Target, a DUF4376 domain-containing protein from Nitrosomonas marina: MAINYTEKGNGLHSAINMAGHSLKQINGEWVSDDDVAVQSIIDGYPLSLTIAEFKRKVDAHATMLRNKAVDGVSPGEMASWPIKKAEAESYSLTLDPADAPTLNIEATARGVSLQSIVDRVIENSAALTGLEAQIAGVSGMHKDAIEAMQDFSAIVSYNYKTGWPSV

Starting design, an 84-residue minibinder: DELVERILRRLSPVLDPRALASLRRHFEEAAADPEARAELEAIDREFDDDDDDDDDDGDESEGQKIMRLIWFLVFAAPLIRRRR

The two are predicted to dock like this:
């Protein structure tokens, strides 16, 4: 008696184990503790669970890229980015240093002009916003492709690691 | 908003009170959008993962999760709102 195995993702194996059963590959053959029960779980495994699993793999890849983009940045520095971005934008509209008090303190401490700090903040913010737009776009493309798939073979063979920006 | 309060509590060990106060309004605006809120909830749930307290071999650290919250606030949430 042999298992008729179908590749449906890692979630299939979790479902088998949660049902109290085992399935292992020994010398190229799939061996279970209860072929009838395990085959029923394999056959009944919903496509929607495999879709969700592979969408999570896309999300995990996007997370890895976002974390790489800020490698070496402290939480305190990164938390200042919304404030610095808002100050830089306000100063760009008014040219009033009172609108960028945090950036003015930094410029004074560094011995550079306030305008040079503001320009750097705007340039860096635009670059990271562009990177996020690319990550979100590629992520959405892969998820849409996975969601449209109608068989397990297509999903499990899908290469979700393509098209990402260099970080 | 219970989600925003939990998020600010998670950030409080690494951010001073002025930074937290400044971020509160931004998180409230993001949490008001249903799509952005769902992403914030997903990140928030990762803090409750037991991997947080394990000596795991260096997957995403608590510090990296904090950075993802801030990244989401600054860069991702504005793009989501623009679609509406």

The site was a largely helical surface formed by target residues 63 to 83 and 125 to 133. The binder's fourth helix lay across it, with Met67 beside the target loop containing Val73 and Ser74, and Trp71 and Phe75 reaching target Leu128 and Glu132. The binder's second helix and the preceding loop met target Pro75, Ala79, Pro82 and Ile83. All structures and binding changes here came from computation, and none was measured. Each variant was compared with the template, meaning the best design up to that point.

The predicted binding call for Glu60 to Trp, in a binder loop, was no change. The glutamate had hydrogen-bonded to target Asn67, whereas the tryptophan rested against target Thr63 and Met64. Binder Val74 also gained a backbone hydrogen bond to target Lys85. The new contacts may have offset the lost one, and the starting design remained the template.

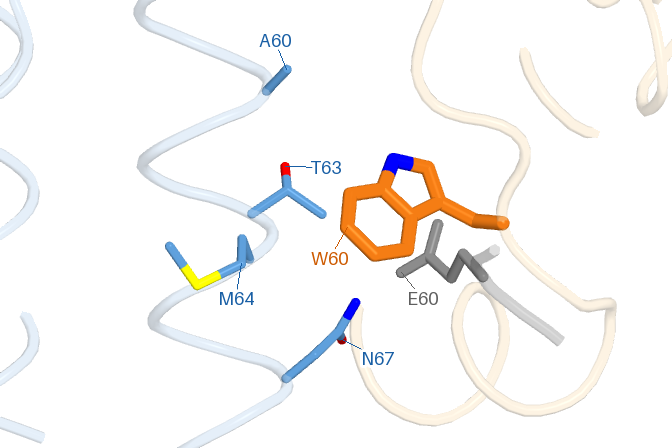
Glu60 to Trp near target Thr63, Met64 and Asn67, with the old side chain in gray, the new one in orange and target residues in blue. Throughout, dashed lines are the polar contacts of just the one model drawn; the description keeps to bonds found in a majority of the models.

Val74 to Ile was introduced in the binder's fourth helix, and the modelled outcome for binding was an improvement. Valine had touched target Pro82; isoleucine kept that contact and also reached Met78. Its extra carbon probably filled a little vacant space between these nonpolar residues. This variant became the template.

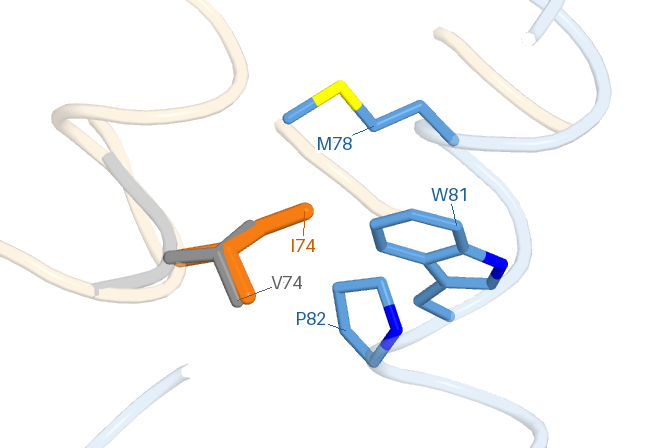
Val74 to Ile with target Met78, Trp81 and Pro82.

The verdict on Gln64 to Gly with Met67 to Leu, both in the fourth helix, was reduced predicted binding. Glycine gave up the glutamine's contact with target Asn67. Leucine still met target Pro75 and Met78 but, unlike methionine, missed Val70, Val73 and Ser74. Binder Glu60 and Arg68 lost their contacts too. Glycine tends to destabilize helices, which may have contributed, but the two effects could not be separated. Neither mutation was kept.

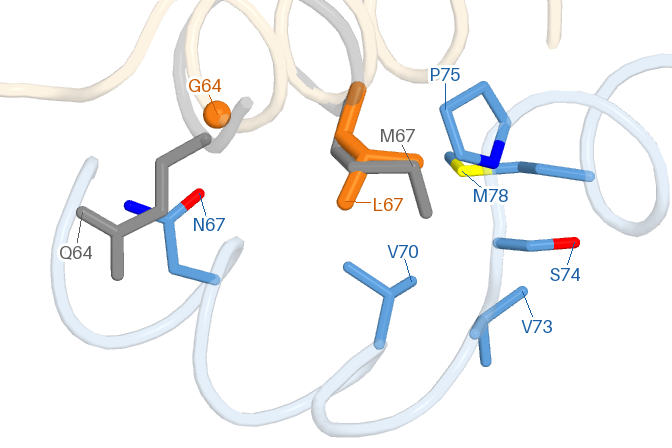
Gln64 to Gly and Met67 to Leu with target Asn67, Val70, Val73, Ser74, Pro75 and Met78.

For Glu60 to Arg, the computed binding call was a loss, and the template stood. Arginine gave up the hydrogen bond to target Asn67 and found no stable partner, while binder Leu15 lost touch with target Pro75. Tryptophan had shed the same bond without penalty, so the trouble may have been the lack of a replacement contact, or the added positive charge.

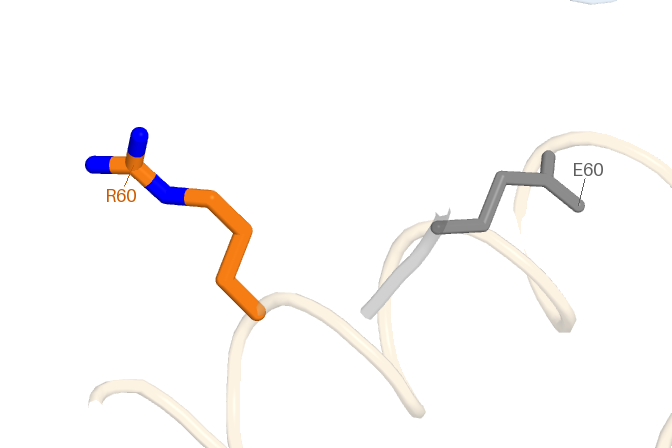
Glu60 to Arg, with the old binder laid onto the new pose and no target residue near enough to draw.

Ala76 in the fourth helix was changed to Tyr, and the predicted outcome was a steep decline in binding. The alanine had sat against target Glu132. The variant could not be placed on the target reliably, so its contacts were unknown. A bulky ring plausibly did not fit where a methyl group had been, and alanine was retained.

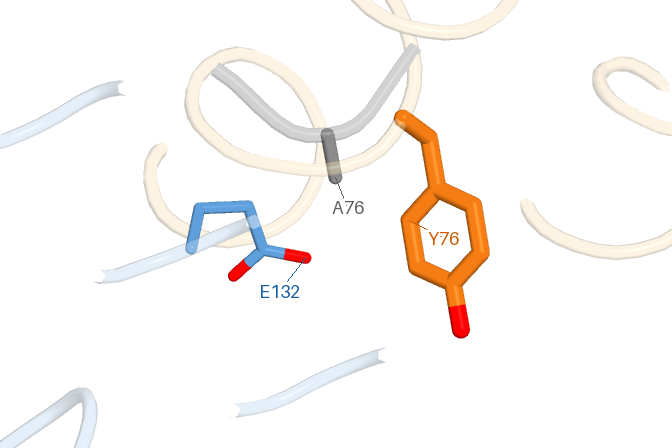
Ala76 to Tyr beside target Glu132, with the variant laid onto the template's pose.

The modelled verdict on Met67 to Ile was essentially unchanged binding. Isoleucine stayed against target Pro75 and Met78 but let go of Val70, Val73 and Ser74, and the hydrogen bond from binder Glu60 disappeared. Elsewhere, binder Arg18 gained contact with target Ile83 and a salt bridge to Glu87. Either those gains compensated or methionine's longer reach counted for little. The template kept Met67.

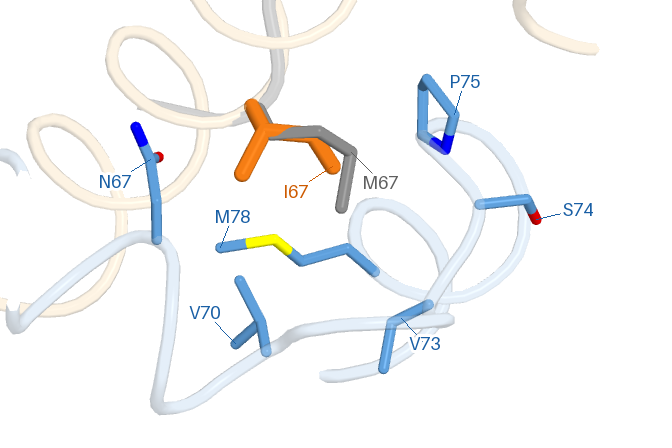
Met67 to Ile with target Val70, Val73, Ser74, Pro75 and Met78.

The predicted call for Leu15 to Trp, in the loop before the second helix, with Arg68 to Met, in the fourth helix, was a loss of binding. Leucine had touched target Pro75 and Ala79, but tryptophan touched only Ala79. Methionine exchanged the arginine's contact with target Thr63 for Arg66 and Asn67. Binder Ile66 and Ile70 also came away from target Pro75, and binder Ile74 from target Met78. Looser packing around the proline could explain the result, though neither mutation was tested alone. Both were dropped.

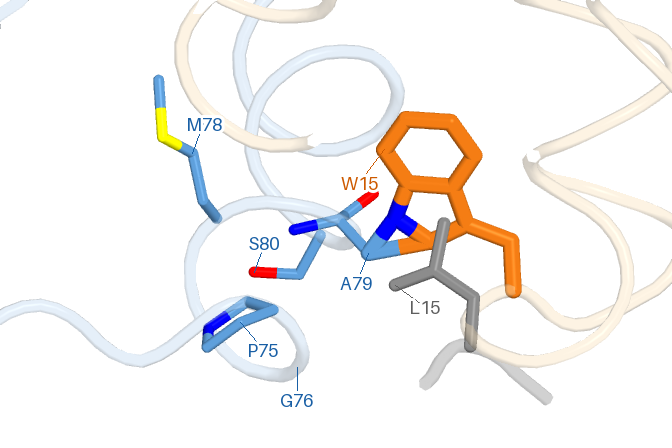
Leu15 to Trp with target Pro75, Gly76, Met78, Ala79 and Ser80.

Met67 to Ile was next combined with Ala76 to Val, and the computed outcome was a decline in binding. Ile67 again met just target Pro75 and Met78, Val76 touched target Glu132 as alanine had, and binder Ile74 lost target Met78. Since Ile67 alone had been neutral, the valine was the likelier cause. Together with the tyrosine result, this suggested little spare room at binder position 76. The pair was not adopted.

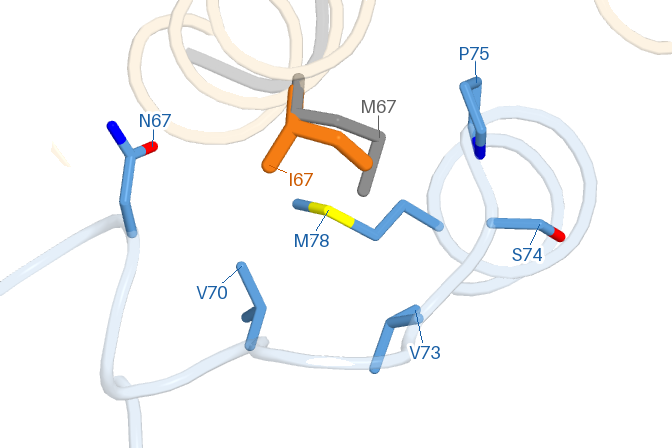
Met67 to Ile, from the double variant, with target Val70, Val73, Ser74, Pro75 and Met78.

The verdict on Ala19 to Ile, in the second helix, with Trp71 to His, in the fourth, was sharply reduced predicted binding. Isoleucine firmed up a marginal contact with target Ala79. The tryptophan had spanned target Arg66, Ala69, Val70, Met78, Leu128 and Glu132, and had hydrogen-bonded to Glu132. The smaller, more polar histidine touched only Arg66 and Glu132, without that bond. Losing so much nonpolar contact was the more obvious explanation, although the pairing left it unproven. Both mutations were discarded.

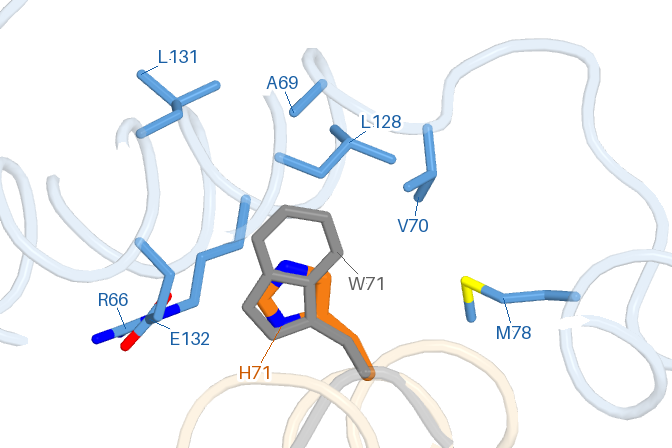
Trp71 to His with target Arg66, Ala69, Val70, Met78, Leu128 and Glu132.

The modelled binding call for Arg68 to Asp was no change. Arginine had leaned on target Thr63, while the short aspartate only grazed Thr63 and Asn67. Binder Glu60 lost its hydrogen bond, and binder Arg18 again reached target Ile83 and formed a salt bridge with Glu87. Tolerance of a charge reversal suggested that binder position 68 was peripheral. The template stayed as it was.

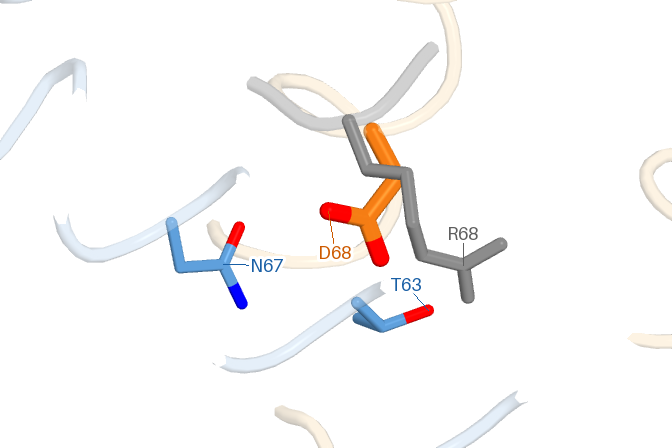
Arg68 to Asp with target Thr63 and Asn67.

Ile74 was replaced with Tyr, and the outcome was a large decline in predicted binding. Tyrosine kept target Pro82, reached Trp81 and Lys85, and hydrogen-bonded to the Trp81 backbone. However, it lost target Met78, and binder Ile66 and Ile70 both lost target Pro75. The ring was probably too large for a space that suited isoleucine, shifting the helix at a cost the new bond did not repay. Ile74 stayed.

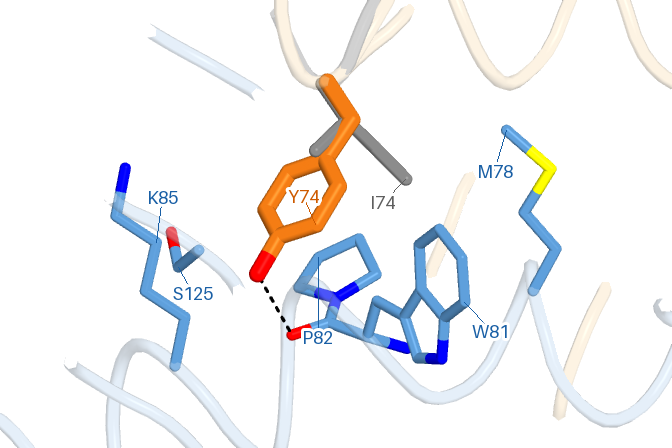
Ile74 to Tyr with target Met78, Trp81, Pro82 and Lys85.

The computed verdict on Glu60 to Lys with Phe75 to Asp was greatly reduced binding, and neither was carried forward. No dependable model of the complex emerged. In the template, Glu60 had bonded to target Asn67, and Phe75, in the fourth helix, had nestled against target Trp81, Leu128 and Glu132. Aspartate would put a negative charge on a largely nonpolar patch beside a glutamate, a likely penalty. The lysine could also have contributed, given the earlier result with arginine.

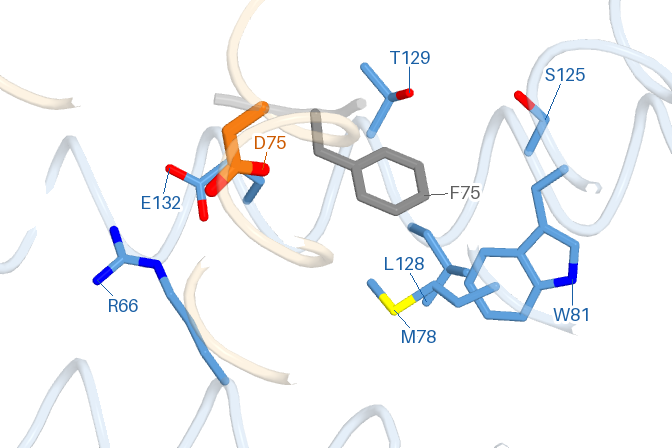
Phe75 to Asp near target Trp81, Leu128 and Glu132, with the variant laid onto the template's pose.

The predicted binding call for Trp71 to Tyr was a loss. Tyrosine preserved the hydrogen bond to target Glu132 and the contacts with Arg66, Val70 and Met78, but fell short of Ala69 and Leu128. The bond alone was apparently not enough, and the breadth of tryptophan's double ring seemed to matter, in keeping with the histidine variant. Trp71 was retained.

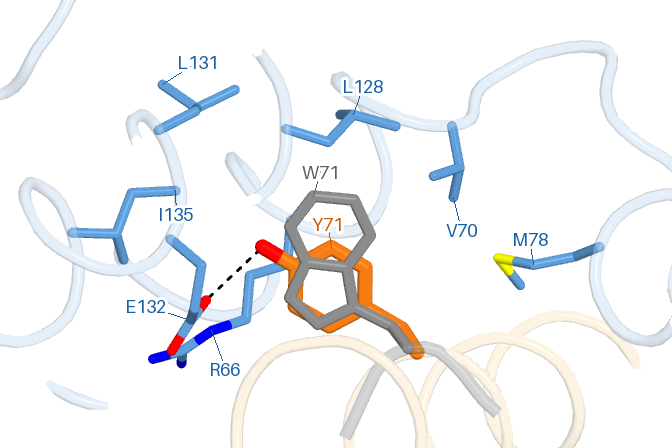
Trp71 to Tyr with target Arg66, Val70, Met78, Leu128 and Glu132.

Gln64 was changed to Val, and the modelled outcome for binding was a decline. Glutamine had lain against target Asn67, which valine scarcely reached. The hydrogen bond from binder Glu60 went too, and binder Leu15 and Ile66 lost target Pro75, despite new contacts with target Ala79 and Trp81. Like glycine, valine is shorter than glutamine and less suited to a helix, and either property might have mattered. The template kept Gln64.

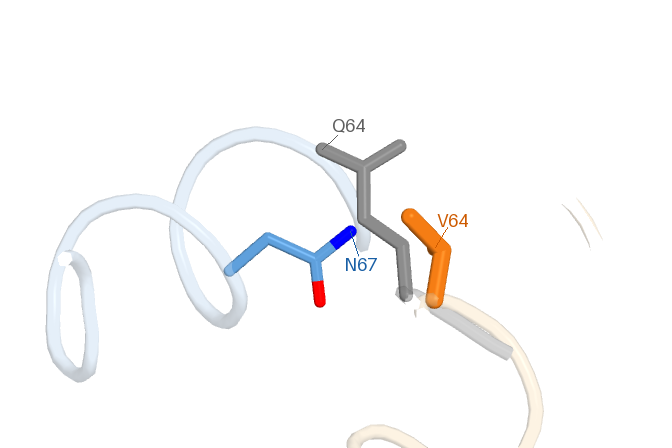
Gln64 to Val beside target Asn67.

The verdict on Ile70 to His, in the fourth helix, was much weaker predicted binding. Isoleucine had been seated against target Pro75 and Met78, and the variant gave no trustworthy bound structure to compare. A polar ring was presumably a poor match for these nonpolar side chains, which offer it little hydrogen bonding. The mutation was rejected.

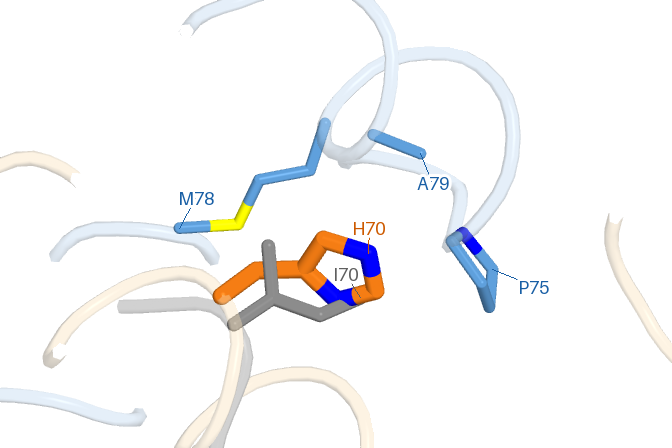
Ile70 to His near target Pro75, Met78 and Ala79.

For Leu23 to Val, in the second helix, the computed binding call was a loss. Leucine had contacted target Ala79, whereas valine merely brushed Pro82. Binder Ile66 lost target Pro75, and binder Ile74 moved from target Met78 to Trp81. The shorter side chain may have left a gap that let the helices settle differently. Leu23 was kept.

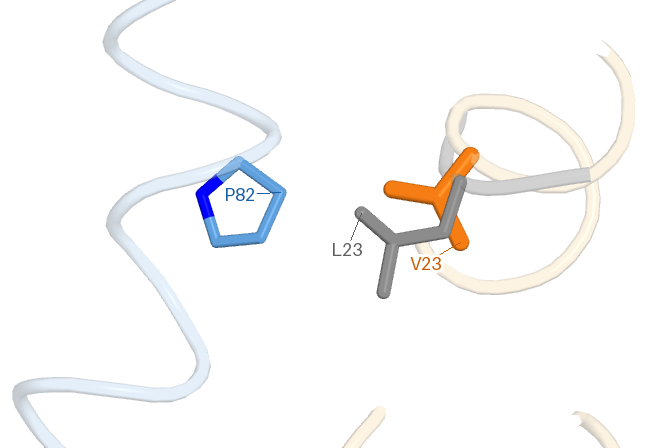
Leu23 to Val near target Pro82, with the old binder laid onto the new pose.

Ala19 to Leu was introduced together with Ile70 to Leu, and the predicted outcome for binding was an improvement. Alanine had hardly reached target Ala79, but Leu19 covered Gly76, Ala79 and Ser80, small residues that leave room for a larger partner. Leu70 met target Pro75 and Met78 just as isoleucine had. The added contact came from position 19, but a better fit at position 70 could also have helped, and neither was tested alone. Both mutations were kept.

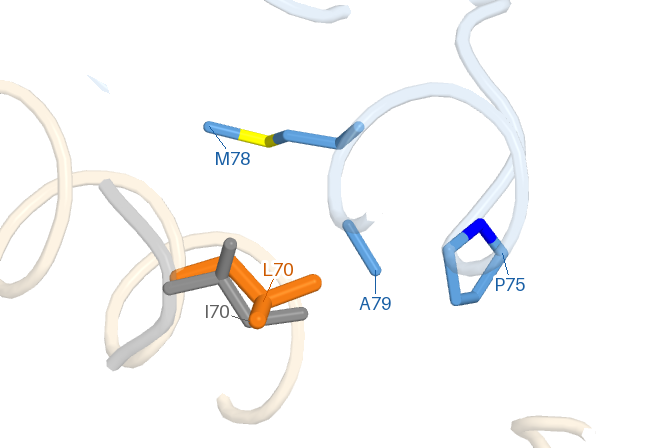
Ile70 to Leu with target Pro75, Met78 and Ala79.

The best design overall carried Ala19 to Leu, Ile70 to Leu and Val74 to Ile. It had a confidently modelled interface and was predicted to bind far better than the starting design.

Final sequence: DELVERILRRLSPVLDPRLLASLRRHFEEAAADPEARAELEAIDREFDDDDDDDDDDGDESEGQKIMRLLWFLIFAAPLIRRRR

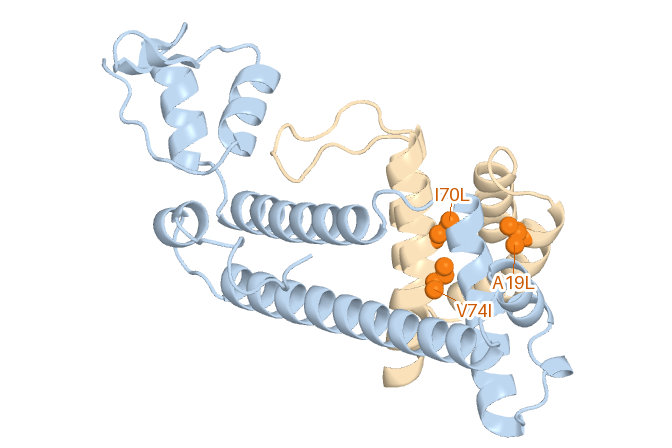
The final complex, with the target in pale blue, the binder in pale orange and the side chains that differ from the start as orange spheres.

Overall, the predictions favored close nonpolar packing from the binder's fourth helix. They preferred Trp at binder position 71, spanning target Val70, Met78 and Leu128 while hydrogen-bonding to Glu132, and supported keeping Phe75 against target Trp81 and Leu128. Medium aliphatic side chains suited the target surface from Pro75 to Pro82: Leu at binder position 70, Ile at 74, and Leu at 15, 19 and 23, although the evidence for 15 and 19 came from paired mutations. Binder position 67 accepted Met or Ile, 64 did best as Gln, and 76 as a small Ala beside target Glu132. Positions 60 and 68 were more forgiving.

The predictions argued against smaller rings at binder position 71, a polar ring at 70, bulk at 74 or 76, shorter side chains at 23 or 64, Arg at 60 and, less certainly, a negative charge at 75. Hydrogen bonds, whether kept or newly made, did not appear to make up for poorer packing in the center of the site.